The starting design is a 114-residue nanobody set against a largely helical patch of a DinB-like domain-containing protein from Bacteroidota. All structures and effects on binding are computed estimates, untested by experiment.

Target sequence: MDITALQFPIGKWSPKGEYTPEEFQERLNILKNIPAEYRALTENLSHEDLQKQYREGSWTIQQLINHVADMHLLHYIRFKHALTETDPNGVVAKIDAWATMEEAKTAPIAFSLQMIEGTHARWTYLIEQMSEEEFQRGYYHPIRQIYIKLIDALDMGAWHAKHHLEHIKLALGK

Starting binder sequence: QVQLVESGGGLVQAGGSLRLSCAASGSLSGALRAGWYRQAPGKQRELVAAINAHGIIKYADSVKGRFTLSRDNAKNTVYLQMNSLKPEDTAVYYCNVNIYKDYWGQGTQVTVSS

Predicted structure:
């Protein structure tokens, strides 16, 4: 398997713009259900398993889980900013710098699994309250240099969760 | 696309009852909200009753205690039972379903005569 297929096992994300009712429901259901998939796959992993990588030089499973917890918190915050402010700048992170901090390499994954579950519970509850107009609100992504509507941000969050779940599966040989 | 078909409207004397039905072409179990709005001539469209994804129902103050909203997910249908009807309830009633976009029915006329 080439390096690109390992880095992007479900392809790269780009904004779709418009969604059918079925496509919307699928993304929302992914966000609702995927925390349980993360827990089921990872909660009983040994320290040795948590150090496995999906390719040579990649982040470890522990770093991946901690990264998902951090980034999905930011995704949730971007929704709240876009719903309460006019076209805000989205909060961004230098993800490689965050993932290589000693804290990110060593934090017990139990903390991050709890963060993912709590964040997704609040995030999907918020989404379920939103109007059609609110899904068209958005934020400016300073790194990507694009405006992201919240309907596309929902899609991006669902993609990102699946993307790293596949990395964890690859690292485990599954 | 979600298609919504209303039925059950008509002419009724004050104090009477009508039951509105709205059949959806897609699953209502995934809807963020479903319910009914109404619009009288010369007035803005207003909420009558809506149920959210968590089963919480909101009624307009003017219909509270007289109207009952219910949903049958197996039939993909939303109902509005309208009791003790008043002439001021006269309006076109619209079914609304939100799945991230708002979908609207064609409307059904309810006319309450004195």
């Amino acid at each position: 398997m080439d390096i690109t297929a390992l880095q992007f096992p479900i392809g790269k994300w780009s904004p779709k713009g418009e969604y059918t009712p079925e496509e919307f429901q699928e993304r929302l259901n992914i966000l609702k259900n995927i925390p349980a998939e993360y827990r089921a796959l990872t909660e009983n992993l040994s320290h040795e398993d948590l150090q496995k990588q999906y390719r040579e030089g990649s982040w470890t499973i522990q770093q991946l889980i901690n990264h998902v917890a951090d980034m999905h918190l930011l995704h949730y915050i971007r929704f709240k900013h876009a719903l309460t402010e006019t076209d805000p700048n989205g909060v961004v992170a230098k993800i490689d710098a965050w993932a290589t901090m000693e804290e990110a390499k060593t934090a017990p994954i139990a903390f991050s699994l709890q963060m993912i579950e709590g964040t997704h519970a609040r995030w999907t509850y918020l989404i379920e309250q939103m109007s059609e107009e609110e899904f068209q609100r958005g934020y400016y992504h300073p790194i990507r240099q694009i405006y992201i509507k919240l309907i596309d941000a929902l899609d991006m969050g669902a993609w990102h969760a699946k993307h790293h779940l596949e990395h964890i599966k690859l690292a485990l040989g599954k | 696309q979600v298609q919504l078909v209303e039925s059950g409207g008509g002419l009724v004397q004050a104090g009477g009852s009508l039951r509105l039905s709205c059949a959806a072409s897609g699953s209502l179990s995934g809807a963020l909200r479903a319910g009914w709005y109404r619009q009288a001539p010369g007035k803005q469209r207003e909420l009558v009753a809506a149920i959210n994804a968590h089963g919480i129902i909101k009624y307009a103050d003017s219909v509270k205690g007289r109207f009952t909203l219910s949903r049958d997910n197996a039939k993909n249908t939303v109902y509005l039972q309208m009791n003790s009807l008043k002439p001021e309830d006269t309006a076109v009633y619209y079914c609304n379903v939100n799945i991230y976009k708002d979908y609207w029915g064609q409307g059904t006329q309810v006319t309450v005569s004195s």

Numbering is sequential along each chain, with no antibody scheme applied. In the binder's CDR3, Y100 lies against target Y19, F24, F135 and I151, while I99 covers target P21, F24 and Q25. Binder K101 and D102 face the target's acidic E18 and E132, and binder V2 and Y103 meet target P21. From CDR1, L32 rests on target F24, E128 and F135, and R33 hydrogen bonds to the target backbone. From CDR2, A53 and H54 contact target E128, with H54 also reaching target Y125.

## Mutant 1: positions 30 and 101

G to A at position 30 with K to R at position 101 is predicted to be tolerated, without gain, so the parent sequence stays. In CDR1, alanine's methyl group turns a marginal contact with target Q25 into packing. Arginine reproduces lysine's salt bridge to target E18 and its contact with target E132.

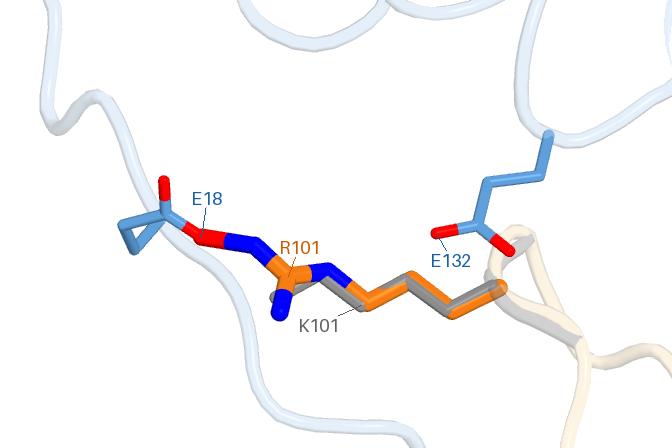
K to R at binder position 101, with the old side chain gray, the new one orange and target E18 and E132 blue. Dashes in these pictures mark polar contacts in a single prediction; only those that persist from model to model count as bonds in the text.

## Mutant 2: positions 52 and 103

With N to R at position 52 and Y to T at position 103, the modelled interface deteriorates sharply, and both are discarded. In the parent, binder N52 grazes target Q129 and binder Y103 rests on target P21. The mutant cannot be placed reliably. Arginine may crowd CDR2, or threonine may be too small to replace a ring lying against proline.

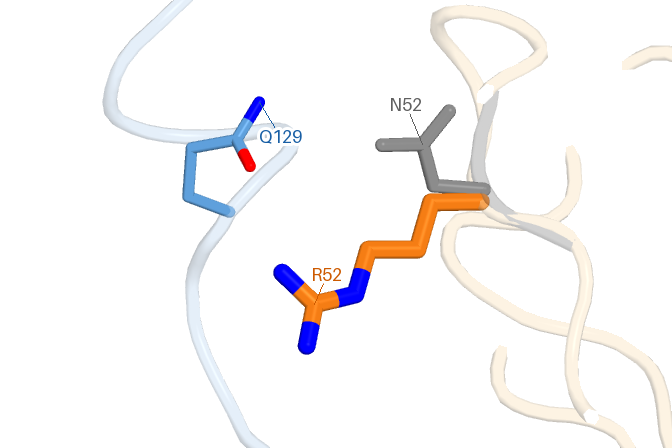
N to R at binder position 52, overlaid on the parent pose near target Q129.

## Mutant 3: positions 33 and 52

R to K at position 33 plus N to V at position 52 greatly underperforms in silico and is dropped. No dependable pose emerges. Binder R33 had hydrogen bonded to the backbone of target E128, Q129 and M130, and lysine, despite its matching charge, may not span these sites as a guanidinium group can. Replacing the peripheral binder N52 could also contribute.

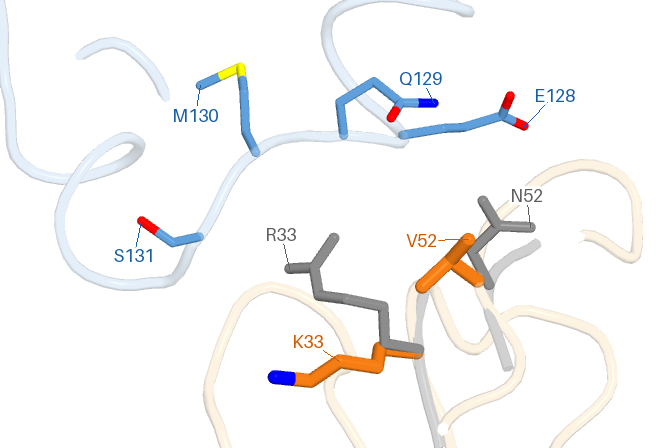
R to K at binder position 33 and N to V at position 52, beside target E128 to S131.

## Mutant 4: position 102

D to N at position 102 leaves predicted binding essentially unchanged and is not adopted. Binder D102 makes a backbone hydrogen bond to target E132 but puts a negative charge near that glutamate. Asparagine keeps the bond, removes the charge and adds another hydrogen bond. The contacts do not explain why this brings no gain.

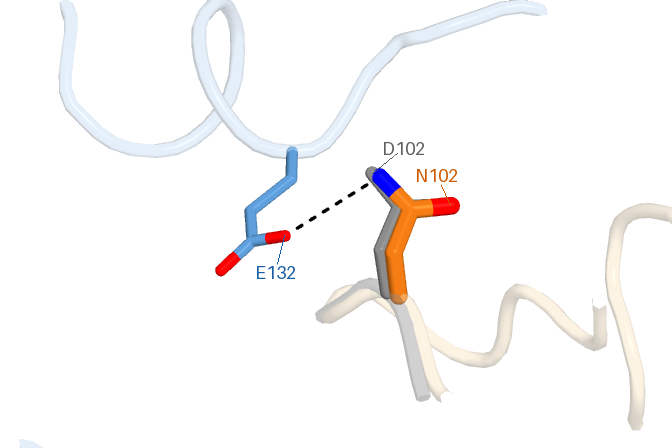
D to N at binder position 102, next to target E132.

## Mutant 5: positions 32 and 100

Combining L to F at position 32 with Y to N at position 100 is predicted to be highly damaging, and the parent sequence stands. Both original side chains contact target F24 and F135. The mutant's placement is uncertain, but asparagine probably leaves this hydrophobic surface poorly covered, and phenylalanine may not fit where leucine did.

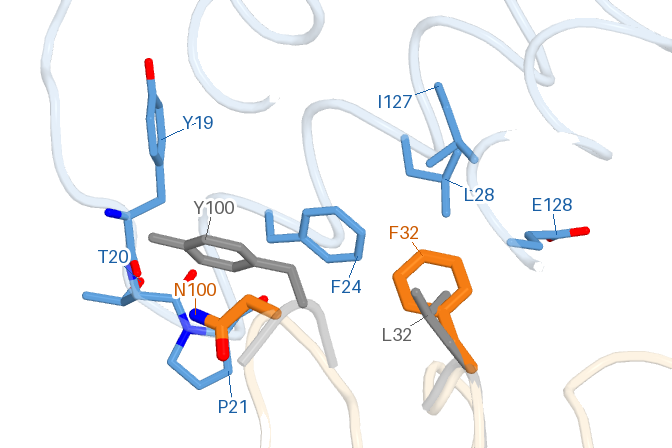
L to F at binder position 32 and Y to N at position 100, overlaid on the parent pose near target Y19, F24 and E128.

## Mutant 6: positions 98 and 99

N to I at position 98 and I to Q at position 99 are together predicted to impair binding severely, so neither is kept. Binder N98 only brushes target M130 and E132, whereas binder I99 sits on target P21, F24 and Q25. Without a reliable mutant pose, one plausible cause is the polar amide now facing proline and phenylalanine.

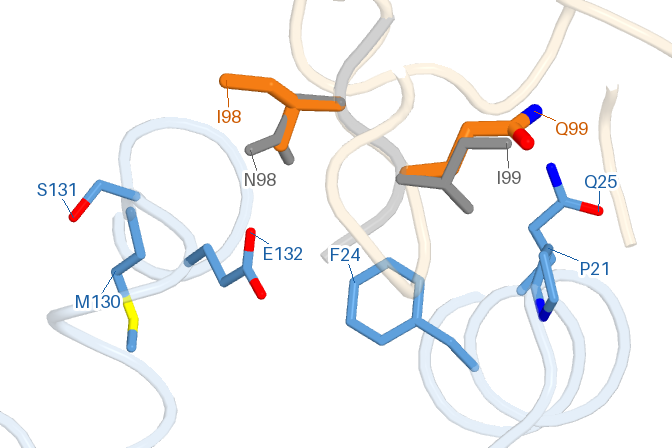
N to I at binder position 98 and I to Q at position 99, overlaid on the parent pose near target P21, F24 and M130.

## Mutant 7: positions 53 and 101

A to S at position 53 with K to R at position 101 performs about as well in silico as the parent sequence, which is retained. In CDR2, serine makes less contact with target E128 than alanine did. Arginine again preserves the salt bridge to target E18 and the packing against target E132.

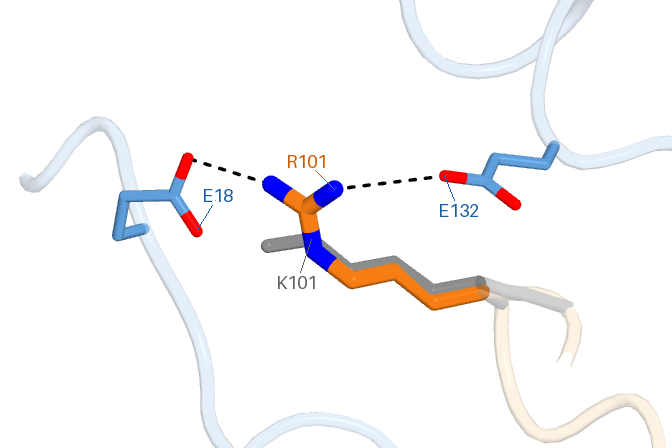
K to R at binder position 101, with target E18 and E132.

## Mutant 8: position 99

After I to R at position 99, the modelled interface deteriorates markedly, and the mutation is rejected. This change alone is enough to leave the binder without a well-defined pose. Isoleucine gave target P21 and F24 a compact, nonpolar partner, a role that a long, charged side chain probably cannot fill.

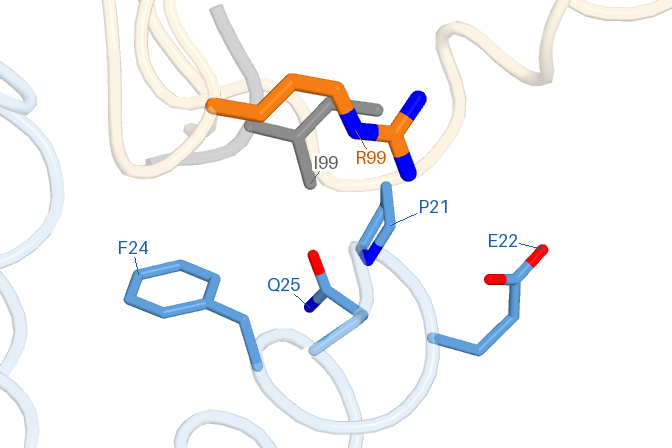
I to R at binder position 99, beside target P21, E22, F24 and Q25.

## Mutant 9: positions 98, 99 and 102

The mutant with N to V at position 98, I to N at position 99 and D to H at position 102 underperforms heavily in silico and is set aside. Its contacts cannot be assigned. A polar residue again replaces the isoleucine facing target P21 and F24, a likely cause, although the two changes near target E132 may share responsibility.

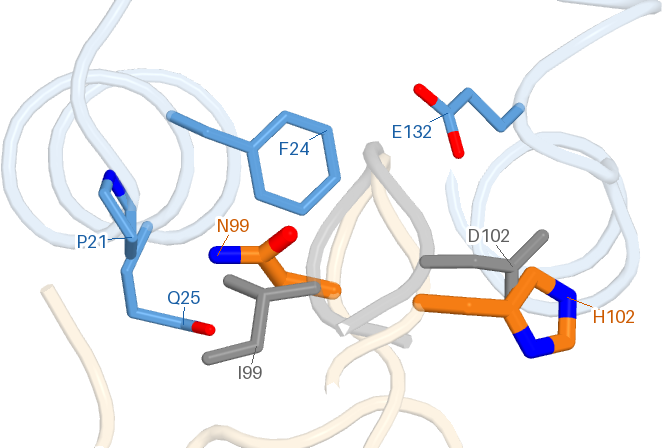
I to N at binder position 99 and D to H at position 102, with target P21, F24, Q25 and E132.

## Mutant 10: positions 27, 98 and 100

S to A at position 27, N to D at position 98 and Y to N at position 100 are jointly predicted to be very damaging, and none is retained. The pose is unresolved. Binder S27, in CDR1, scarcely reaches target Q25, so losing the tyrosine ring from the hydrophobic patch seems the likelier cause. Aspartate may also be repelled by target E132.

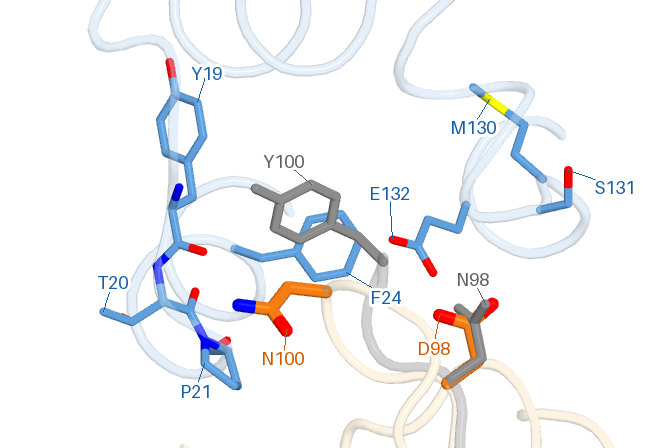
Y to N at binder position 100 and N to D at position 98, overlaid on the parent pose near target Y19, F24 and E132.

## Mutant 11: positions 30 and 100

Pairing G to T at position 30 with Y to R at position 100 is predicted to impair binding greatly, leaving the parent sequence in place. No trustworthy pose results. Arginine is large but charged, and probably substitutes poorly for a ring among target Y19, F24, F135 and I151. Threonine could also add unwelcome bulk near target Q25.

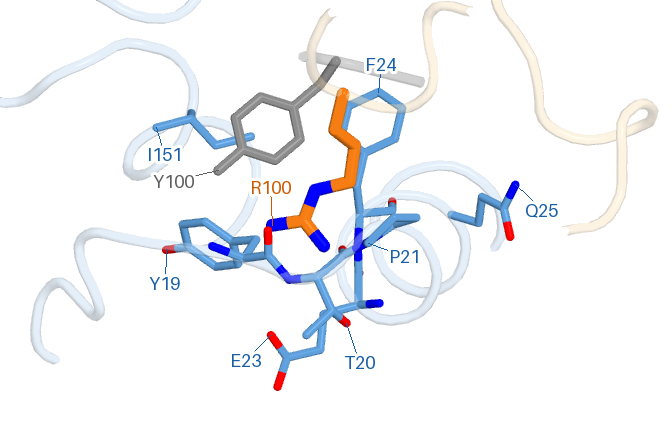
Y to R at binder position 100, overlaid on the parent pose near target Y19, F24 and I151.

## Mutant 12: positions 102 and 103

With D to L at position 102 and Y to R at position 103, the modelled interface deteriorates substantially, and the pair is dropped. The new arrangement is uncertain. Leucine's side chain offers target E132 no polar partner, and arginine removes the ring lying on target P21. Either could account for the loss.

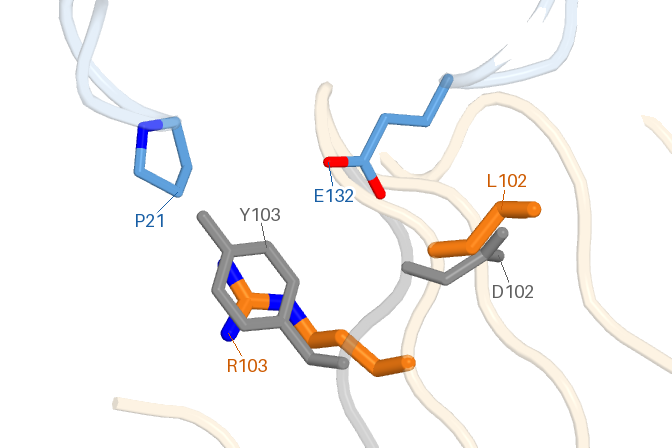
D to L at binder position 102 and Y to R at position 103, beside target P21 and E132.

## Mutant 13: positions 53 and 100

A to V at position 53 with Y to W at position 100 outperforms the parent sequence in silico and replaces it. Valine keeps alanine's contact with target E128. Tryptophan retains the hydrogen bond to the target Y19 backbone and the packing against target Y19, F24, F135 and I151, while binder I99 loses its packing with target Q25. The larger ring may cover the hydrophobic patch more fully, but neither mutation is tested alone.

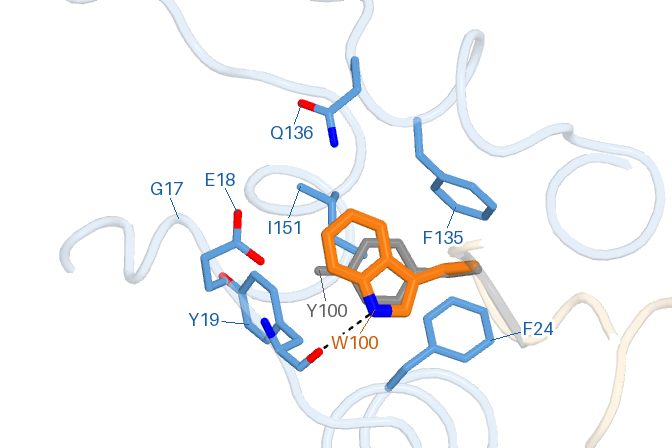
Y to W at binder position 100, among target Y19, F24, F135 and I151.

## Mutant 14: positions 33 and 103

R to T at position 33 plus Y to F at position 103 is predicted to be strongly damaging and is not carried forward. The mutant has no settled pose. Phenylalanine keeps a ring available for target P21, so suspicion falls mainly on threonine, which is probably too short to reproduce arginine's hydrogen bonds to the target backbone.

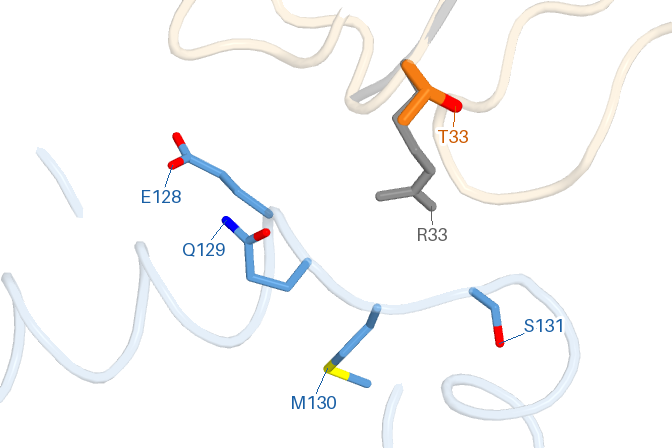
R to T at binder position 33, overlaid on the parent pose near target E128 to S131.

## Mutant 15: position 98

N to Q at position 98 is predicted to improve binding and joins the parent sequence. Asparagine only skimmed target M130, S131 and E132. Glutamine hydrogen bonds to the backbone of target M130 and lies against target S131. One extra methylene group apparently brings the same amide within reach of this loop.

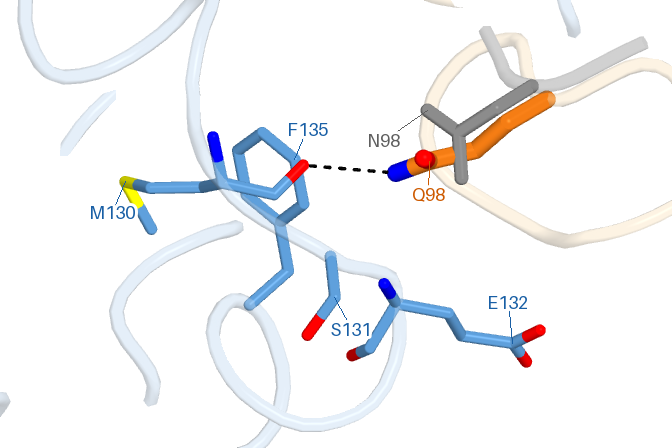
N to Q at binder position 98, with target M130, S131, E132 and F135.

## Mutant 16: positions 99, 101 and 102

With I to V at position 99, K to R at position 101 and D to N at position 102, the modelled interface improves, and all three are kept. Valine maintains nonpolar contact with target P21 and F24. Arginine forms salt bridges to both target E18 and E132, where lysine bridged only E18, and asparagine trades a like charge near target E132 for a hydrogen bond. Binder W100 also gains contact with target E18.

The mutations at 101 and 102 brought no gain in earlier mutants. Any benefit from them may depend on each other or on the altered CDR3 around them, and valine's share cannot be separated.

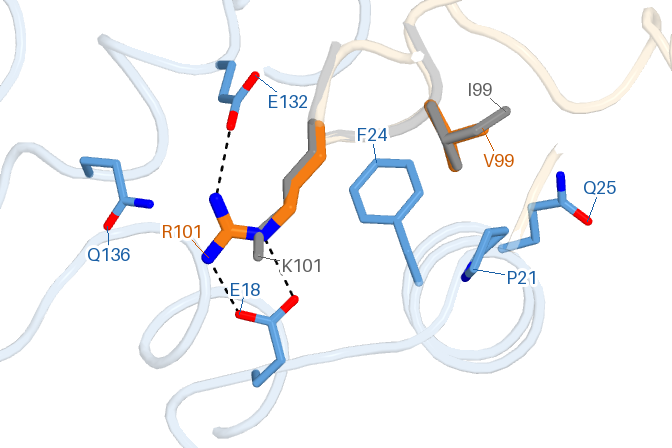
K to R at binder position 101 and I to V at position 99, with target E18, P21, F24 and E132.

## The resulting design

The best design is mutant 16, which far outperforms the starting design in silico. It carries V53, Q98, V99, W100, R101 and N102.

Final binder sequence: QVQLVESGGGLVQAGGSLRLSCAASGSLSGALRAGWYRQAPGKQRELVAAINVHGIIKYADSVKGRFTLSRDNAKNTVYLQMNSLKPEDTAVYYCNVQVWRNYWGQGTQVTVSS

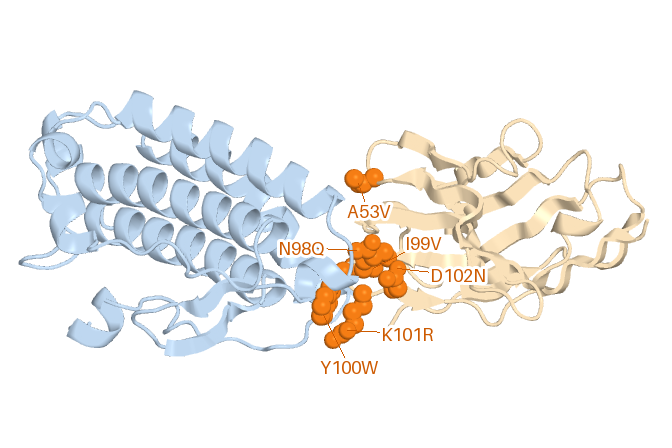
The whole final complex, with the target pale blue, the binder pale orange and side chains that differ from the start as orange spheres.

The predictions favor a binder that covers the target's hydrophobic patch around P21, F24, F135 and I151. That means a large aromatic residue at binder position 100 and a branched aliphatic one at 99, with L32 and Y103 retained alongside.

Around this core, they favor side chains long enough to hydrogen bond to the target backbone near M130: arginine at binder position 33 and glutamine at 98. Target E18 and E132 are best matched, in the final CDR3, by arginine at binder position 101 beside a neutral amide at 102. Binder positions 30 and 53 accept some small substitutions.

The changes to avoid are charged or amide side chains at binder positions 99 and 100, replacement of binder R33, and loss of the ring at 103. Every mutant with one of these is predicted to bind far worse, although only I to R at position 99 shows that effect in isolation.